The target is a bacterial UBC core domain-containing protein.

Target sequence: MTPVIEKAIADIRSSFPECQVDAEPDGSSGAHVMVREMPLGPPYAQQTIWVGFQITFQYPYADVYPHFTCADLKRADGRALGEGLAPASHRGRPAMQISRRSNKLNPATDTAALKLLKVMQWLRTHP

Starting binder sequence: SEDEEYLEELRRKVERAKALKAAGDDEGARSGVREVLEFMHRNADFAREMLARASEAKRRLFRRYRDELFTAVPF

Predicted structure:
Amino acid sequence: MTPVIEKAIADIRSSFPECQVDAEPDGSSGAHVMVREMPLGPPYAQQTIWVGFQITFQYPYADVYPHFTCADLKRADGRALGEGLAPASHRGRPAMQISRRSNKLNPATDTAALKLLKVMQWLRTHP
Amino acid sequence: SEDEEYLEELRRKVERAKALKAAGDDEGARSGVREVLEFMHRNADFAREMLARASEAKRRLFRRYRDELFTAVPF
């Protein structure tokens, strides 16, 4: 992992202290990150989820995108999930892909921790 | 208490970033968001210990303040 990616992971840990954050090298100087025990709740049935993503070696000049979560993500009311959520595979496991590109990536200020905040807020408000 | 001081400082920094965004000062808002993240980083051990022993109401308050950063920075 590059030093800037090591810092990005530390920032994720400090920004989400209620979560368990695991990271491992991706084999190309980037990282695979797994955030467990992420709070979710209504309108979804799950109270907590996992969130997985890759930070590639070009970070911070490459967007952290996409994110992945539990394959069984579902609304509590049984209605279909909205646009931007689709079944996928993540690191050899079934998953739900969360597709949220950054509109205006600013490498100086846009961190992986901030991106995760924005993705989670989007997920909670656009079921 | 130390918990209330942490949460109030977090709230104050988040509200400042939001106010800068609302005023159209996008660079100021981005700087304010970085300041929040740096504050949380400096206090990471304290925050983890606080949240481990906190009531659900206190945990919800932390999450509310942390998550409001979304409104300070566009996607």

All structures here were modeled, and every statement about binding is a prediction computed from them, not a measurement.

## Design 1: Arg66Ile

Arg66Ile, in helix 3 of the binder, was predicted to be deleterious. The arginine had hydrogen-bonded to the backbone of target Ser15, rested against Phe16 and formed a salt bridge with Glu18. Isoleucine, short and nonpolar, only grazed target Leu117. The binder shifted, and its Arg63 took over the pairing with Glu18, apparently without making up the loss. The starting sequence remained the parent, the best design so far and the basis for the next replacement.

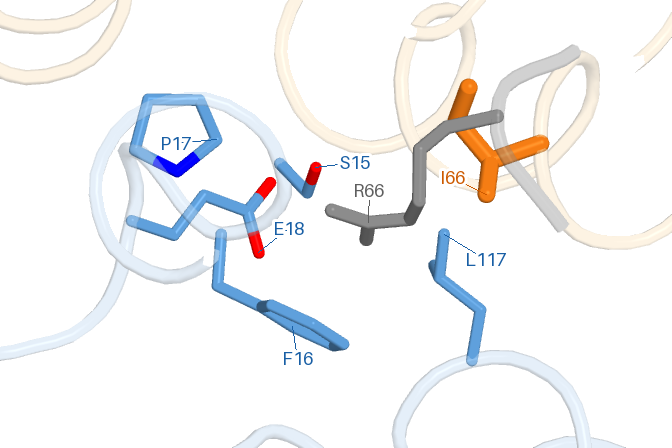
Arg66Ile near target Ser15, Phe16, Pro17, Glu18 and Leu117, with the old side chain in gray, the new one in orange and target residues in blue. Dashes in these pictures mark polar contacts in a single prediction; the text follows the consensus of the predictions, so the two can differ.

## Design 2: Met40Ile

With Met40Ile in helix 2, predicted affinity decreased. Methionine had lain against target Ser15, whereas isoleucine made only glancing contact with Ser14 and Ser15. Both side chains are hydrophobic, but isoleucine is shorter and branches next to the backbone, so it probably lacked the reach. The parent kept Met40.

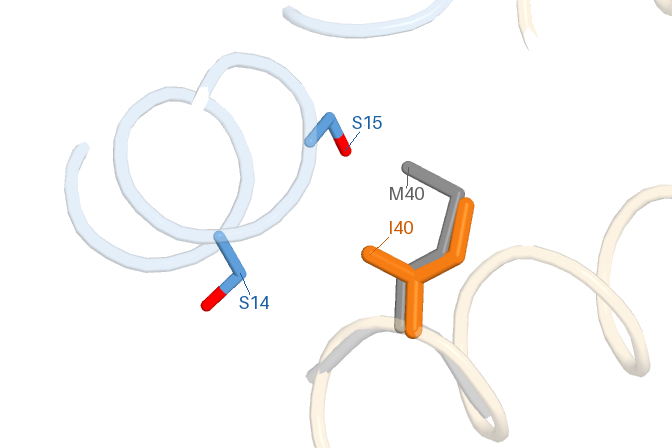
Met40Ile beside target Ser14 and Ser15.

## Design 3: Ala47Tyr

The predicted effect of Ala47Tyr, also in helix 2, was probably negative. Alanine's methyl group had sat against target Pro17, while tyrosine found no consistent partner on the target. A large, rigid ring may have fitted poorly where a methyl group sufficed, and the replacement was dropped.

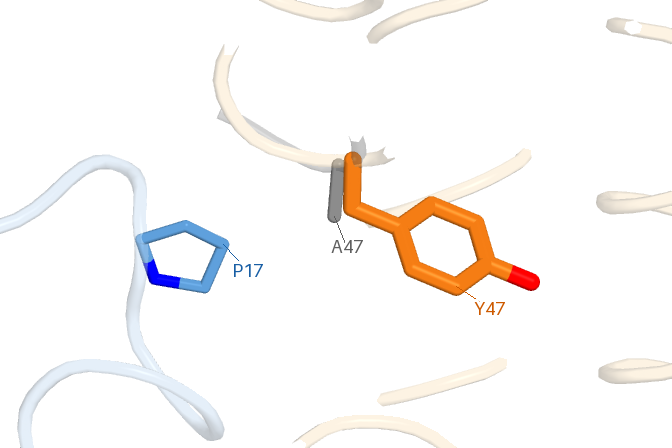
Ala47Tyr beside target Pro17.

## Design 4: Arg66Val/Phe75Gln

The Arg66Val/Phe75Gln design was predicted to bind more weakly and was set aside. Like isoleucine, valine gave up the arginine's interactions with target Ser15, Phe16 and Glu18 and just brushed Leu117. At the binder's C-terminus, Phe75 had contacted target Arg100, Lys118 and Val119; glutamine lay against Leu114 and Lys118. The binder also shifted, bringing its His41 to target Asp11 and Ser15. This design alone could not separate the effects of the two replacements.

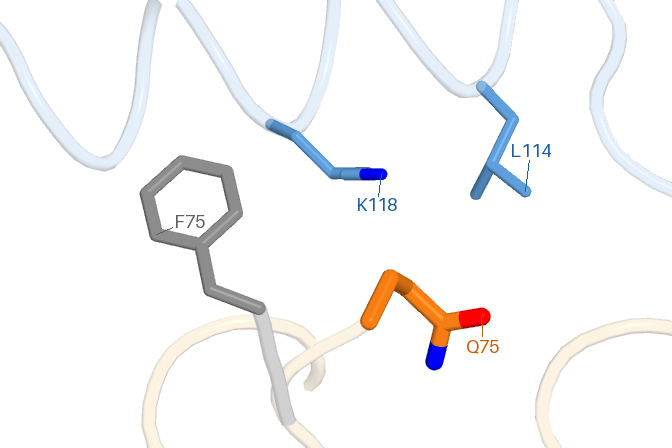
Phe75Gln near target Leu114 and Lys118, with the old binder superimposed on the new pose.

## Design 5: Phe75Gln

Phe75Gln on its own greatly increased predicted affinity. The contacts did not explain why: glutamine only skimmed target Lys118, where phenylalanine had engaged Arg100, Lys118 and Val119. One possibility is that a polar residue better suited a chain end near charged side chains. The result also pointed to Arg66Val as the liability in design 4. This design became the parent.

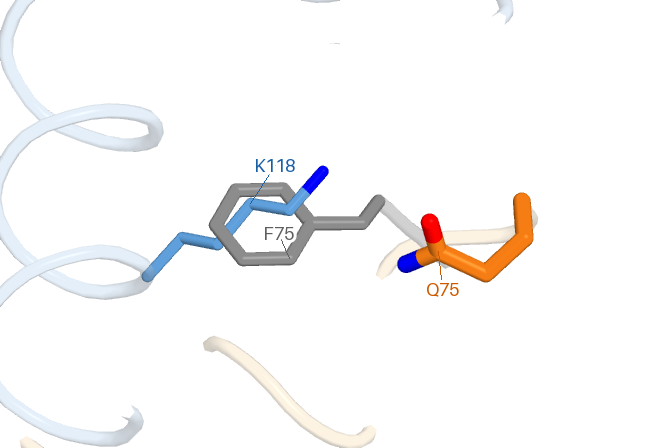
Phe75Gln near target Lys118, with the old binder superimposed on the new pose.

## Design 6: Leu51Phe/Asp67Ala

Together, Leu51Phe/Asp67Ala were predicted to be neutral. In helix 2, phenylalanine kept leucine's contact with target Pro17 and extended to Glu18. In helix 3, Asp67 had only lightly touched target Leu117 and Arg124 in this parent, and alanine was similarly marginal beside Leu117 and Gln121. The replacements may each have mattered little, or they may have canceled out. Neither was carried forward.

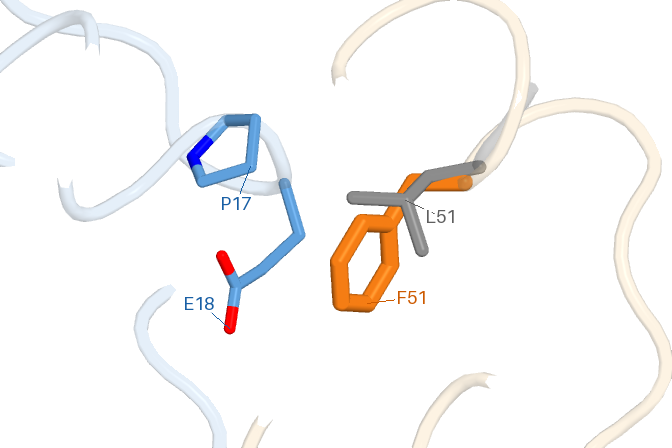
Leu51Phe beside target Pro17 and Glu18.

## Design 7: Arg48Trp

Arg48Trp, in helix 2, was predicted to be strongly deleterious. Arginine had scarcely reached target Pro17, and tryptophan settled against it, so the contacts alone did not account for the decline. The bulky ring or the loss of charge may have carried a cost that outweighed the closer contact. Arg48 stayed.

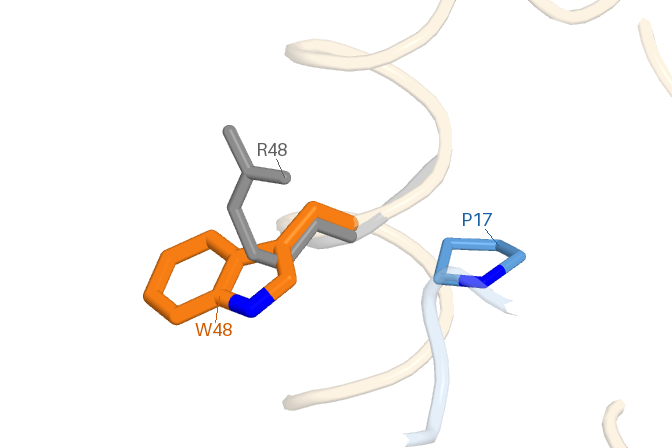
Arg48Trp beside target Pro17.

## Design 8: Arg63Met

The predicted effect of Arg63Met, in helix 3, was positive. Arginine had leaned on target Pro39; methionine kept that contact and also met Glu18. Its flexible, uncharged side chain plausibly fitted the proline ring and the methylene groups of glutamate without placing a charge between them. Met63 joined Gln75 in the new parent.

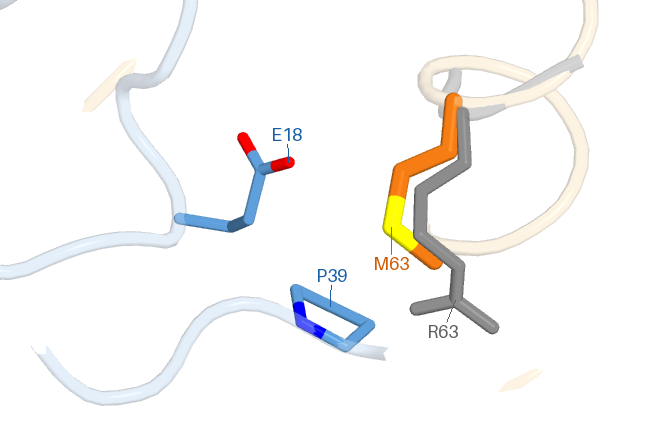
Arg63Met with target Glu18 and Pro39.

## Design 9: Phe70Tyr

Predicted affinity was essentially unchanged by Phe70Tyr in helix 3. Either ring lay against target Lys118 and Gln121. Tyrosine's hydroxyl gained no hydrogen bond to the target, which may be why it offered no advantage. The parent was retained.

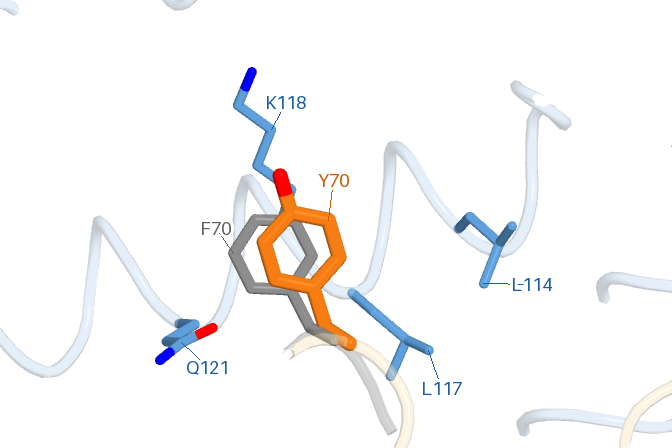
Phe70Tyr among target Leu114, Leu117, Lys118 and Gln121.

## Design 10: Met40Phe/Phe70Ala

With Met40Phe/Phe70Ala, the binder was predicted to bind more tightly. Phe40 covered target Ser14 as well as the Ser15 that methionine had reached. Ala70, despite its size, kept the contacts with target Lys118 and Gln121 and added Leu117, while binder Val73 gained contact with Lys118. Removing a ring may have let helix 3 sit closer as adding one filled space beside helix 2, but neither replacement was tested alone. Both entered the parent.

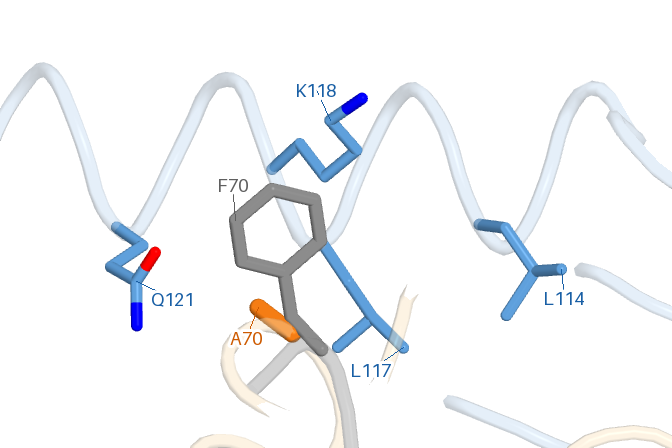
Phe70Ala among target Leu114, Leu117, Lys118 and Gln121.

## Design 11: Leu51Ile

Leu51Ile was predicted to be neutral. In this parent, leucine contacted target Pro17 and Glu18, and its isomer did the same. Position 51 seemed to accept hydrophobic side chains of different shapes, in keeping with design 6. Leucine was kept.

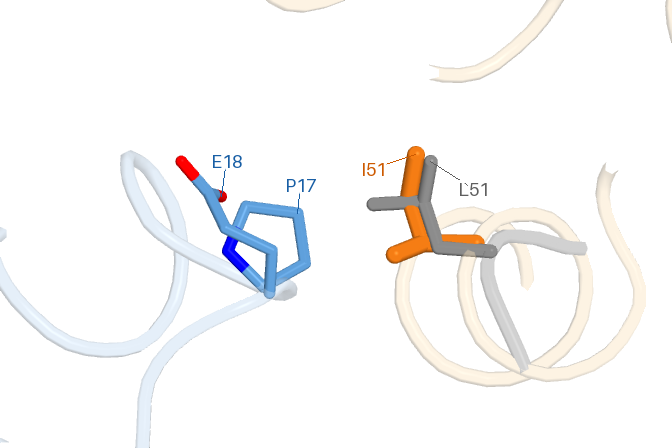
Leu51Ile beside target Pro17 and Glu18.

## Design 12: Met63Arg/Arg66Tyr

Predicted affinity decreased with Met63Arg/Arg66Tyr, and the parent stood. Tyr66 preserved the hydrogen bond to the backbone of target Ser15 and the contacts with Phe16 and Leu117, while the salt bridge to Glu18 passed to binder Arg63. Binder Arg48 gained hydrogen bonds to the target backbone, but Arg30 lost target Thr109, and Val33 and Leu37 lost target Leu114. Undoing the favorable Arg63Met and loosening helix 2 could both have contributed, so tyrosine's own effect remained uncertain.

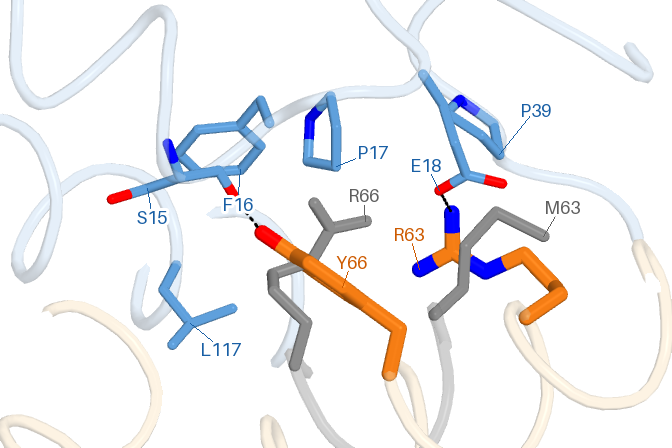
Met63Arg/Arg66Tyr with target Ser15, Phe16, Pro17, Glu18, Pro39 and Leu117.

## Design 13: Val33Ile

Val33Ile, in helix 2, had no appreciable predicted effect. Valine and isoleucine both rested on target Leu114, and the extra carbon found no new partner. Valine apparently supplied enough hydrophobic surface already, and it stayed in the parent.

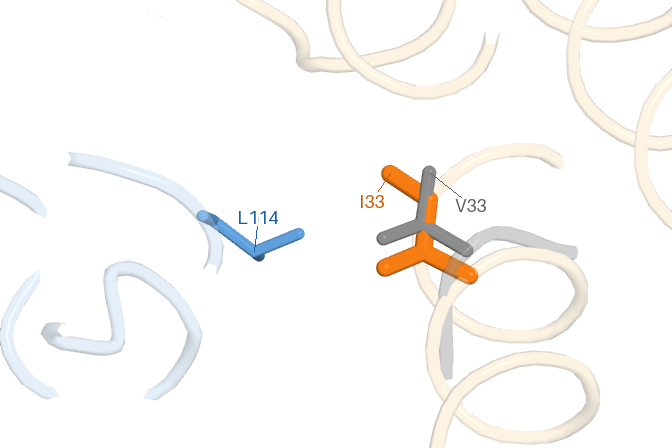
Val33Ile beside target Leu114.

## Design 14: Gln75Glu

The Gln75Glu design was predicted to bind about as tightly as the parent. In the parent, Gln75 lay along target Lys104 and hydrogen-bonded to its backbone. Glutamate made only faint contact with that lysine and formed no salt bridge. Losing the hydrogen bond at so little cost suggested that the terminal residue did not depend on one specific interaction. Glutamine was retained.

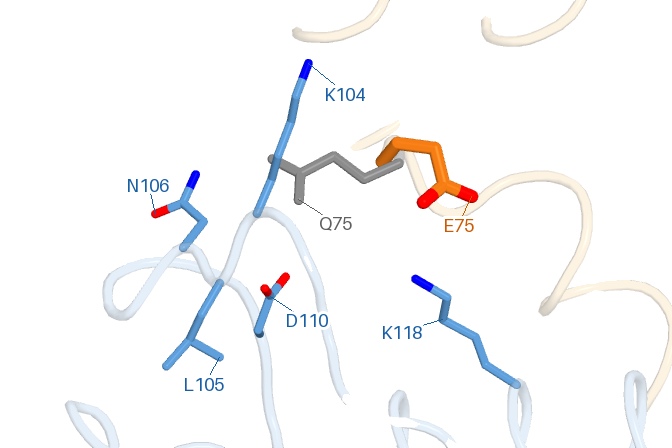
Gln75Glu near target Lys104, Leu105, Asn106, Asp110 and Lys118.

## Design 15: Val73Glu

Val73Glu, in the binder's C-terminal loop, sharply decreased predicted affinity. Valine had made nonpolar contact with target Lys118; glutamate formed a salt bridge with it, and the binder adopted a different orientation. Lysine offers a hydrocarbon stem as well as a charged tip, and pairing with the tip probably could not repay the lost packing and the cost of stripping water from the charges. Val73 stayed.

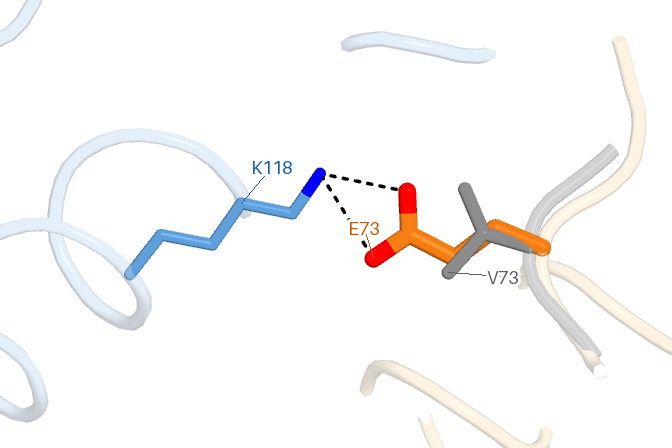
Val73Glu near target Lys118, with the old binder superimposed on the new pose.

## Design 16: Arg34Leu/Arg66Met

The predicted effect of Arg34Leu/Arg66Met was strongly negative. The binder could not be placed reliably on the target, leaving no new contacts to interpret. In the parent, Arg34 in helix 2 had merely grazed target Thr109, whereas Arg66 had engaged Ser15, Phe16, Glu18 and Leu117. Design 1 made the loss of Arg66 the likelier cause, although Arg34Leu could have contributed. Both replacements were discarded.

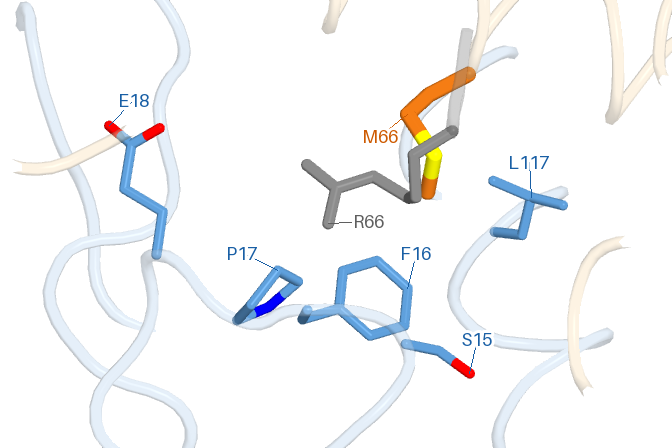
Arg66Met with target Ser15, Phe16, Pro17, Glu18 and Leu117.

## Design 17: Leu37Gly/Ala47Met

With Leu37Gly/Ala47Met, both in helix 2, the binder was predicted to bind far more weakly. Glycine lost leucine's contact with target Leu114 and made no lasting new one. Met47 stayed on target Pro17, as alanine had, but binder Leu51 lost touch with target Glu18. Glycine tends to destabilize helices, and methionine may have crowded its neighbors; either could have mattered. The parent was unchanged.

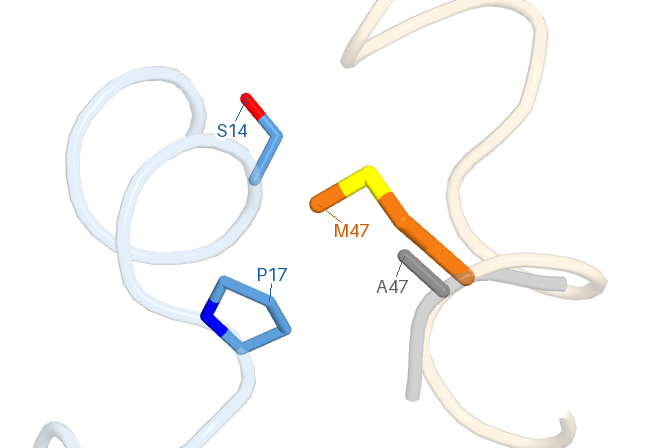
Ala47Met beside target Ser14 and Pro17.

## Design 18: Leu37Val

Leu37Val was predicted to be neutral and was not adopted. Valine contacted target Asp11 where leucine had contacted Leu114. The Leu114 contact from this position therefore appeared dispensable, and its loss alone was unlikely to explain design 17.

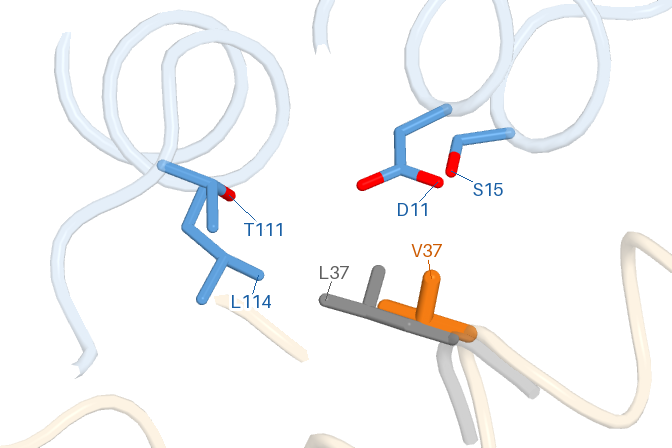
Leu37Val among target Asp11, Ser15, Thr111 and Leu114.

## The final design

The best sequence overall was design 10, which carried Met40Phe/Arg63Met/Phe70Ala/Phe75Gln relative to the start. It was predicted to bind far more tightly than the starting binder, and its interface was modeled with confidence.

Final binder sequence: SEDEEYLEELRRKVERAKALKAAGDDEGARSGVREVLEFFHRNADFAREMLARASEAKRRLFMRYRDELATAVPQ

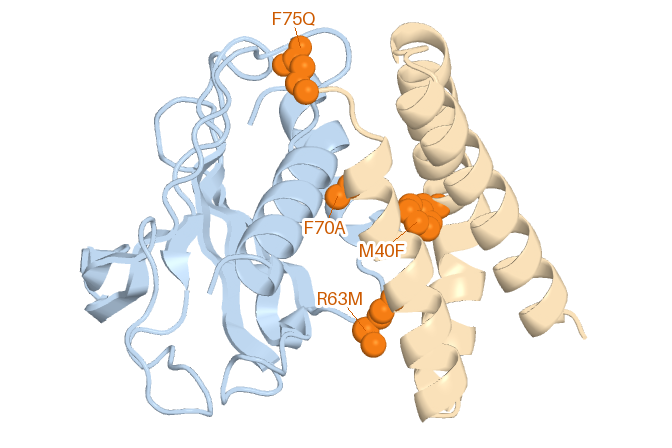
The final complex, with the target in pale blue, the binder in pale orange and the side chains that differ from the start as orange spheres.

## What this target wants from a binder

Along the target stretch from Ser14 to Glu18, the predictions favored arginine at binder position 66, where it combined a backbone hydrogen bond, a salt bridge and nonpolar contact. Every design that replaced it lost predicted affinity. Around it they favored nonpolar binder residues: a small Ala47, Phe62 and a hydrophobic residue at 51 against target Pro17, and Met63 against target Glu18 and Pro39.

Along the target helix from Leu114 to Arg124, the favored design used aliphatic side chains at binder positions 33, 37, 69, 70 and 73, with Ala70 beneficial as a pair with Phe40, which covered target Ser14 and Ser15. Binder Asp67 and Thr71 added polar links to target Arg124 and Gln121, respectively, though neither was tested alone. At position 75, the predictions preferred glutamine to phenylalanine, and glutamate served about as well.

The predictions argued against isoleucine at binder position 40, tryptophan at 48, glutamate at 73, the Gly37/Met47 pair and probably tyrosine at 47. An added contact or salt bridge did not by itself mean higher predicted affinity.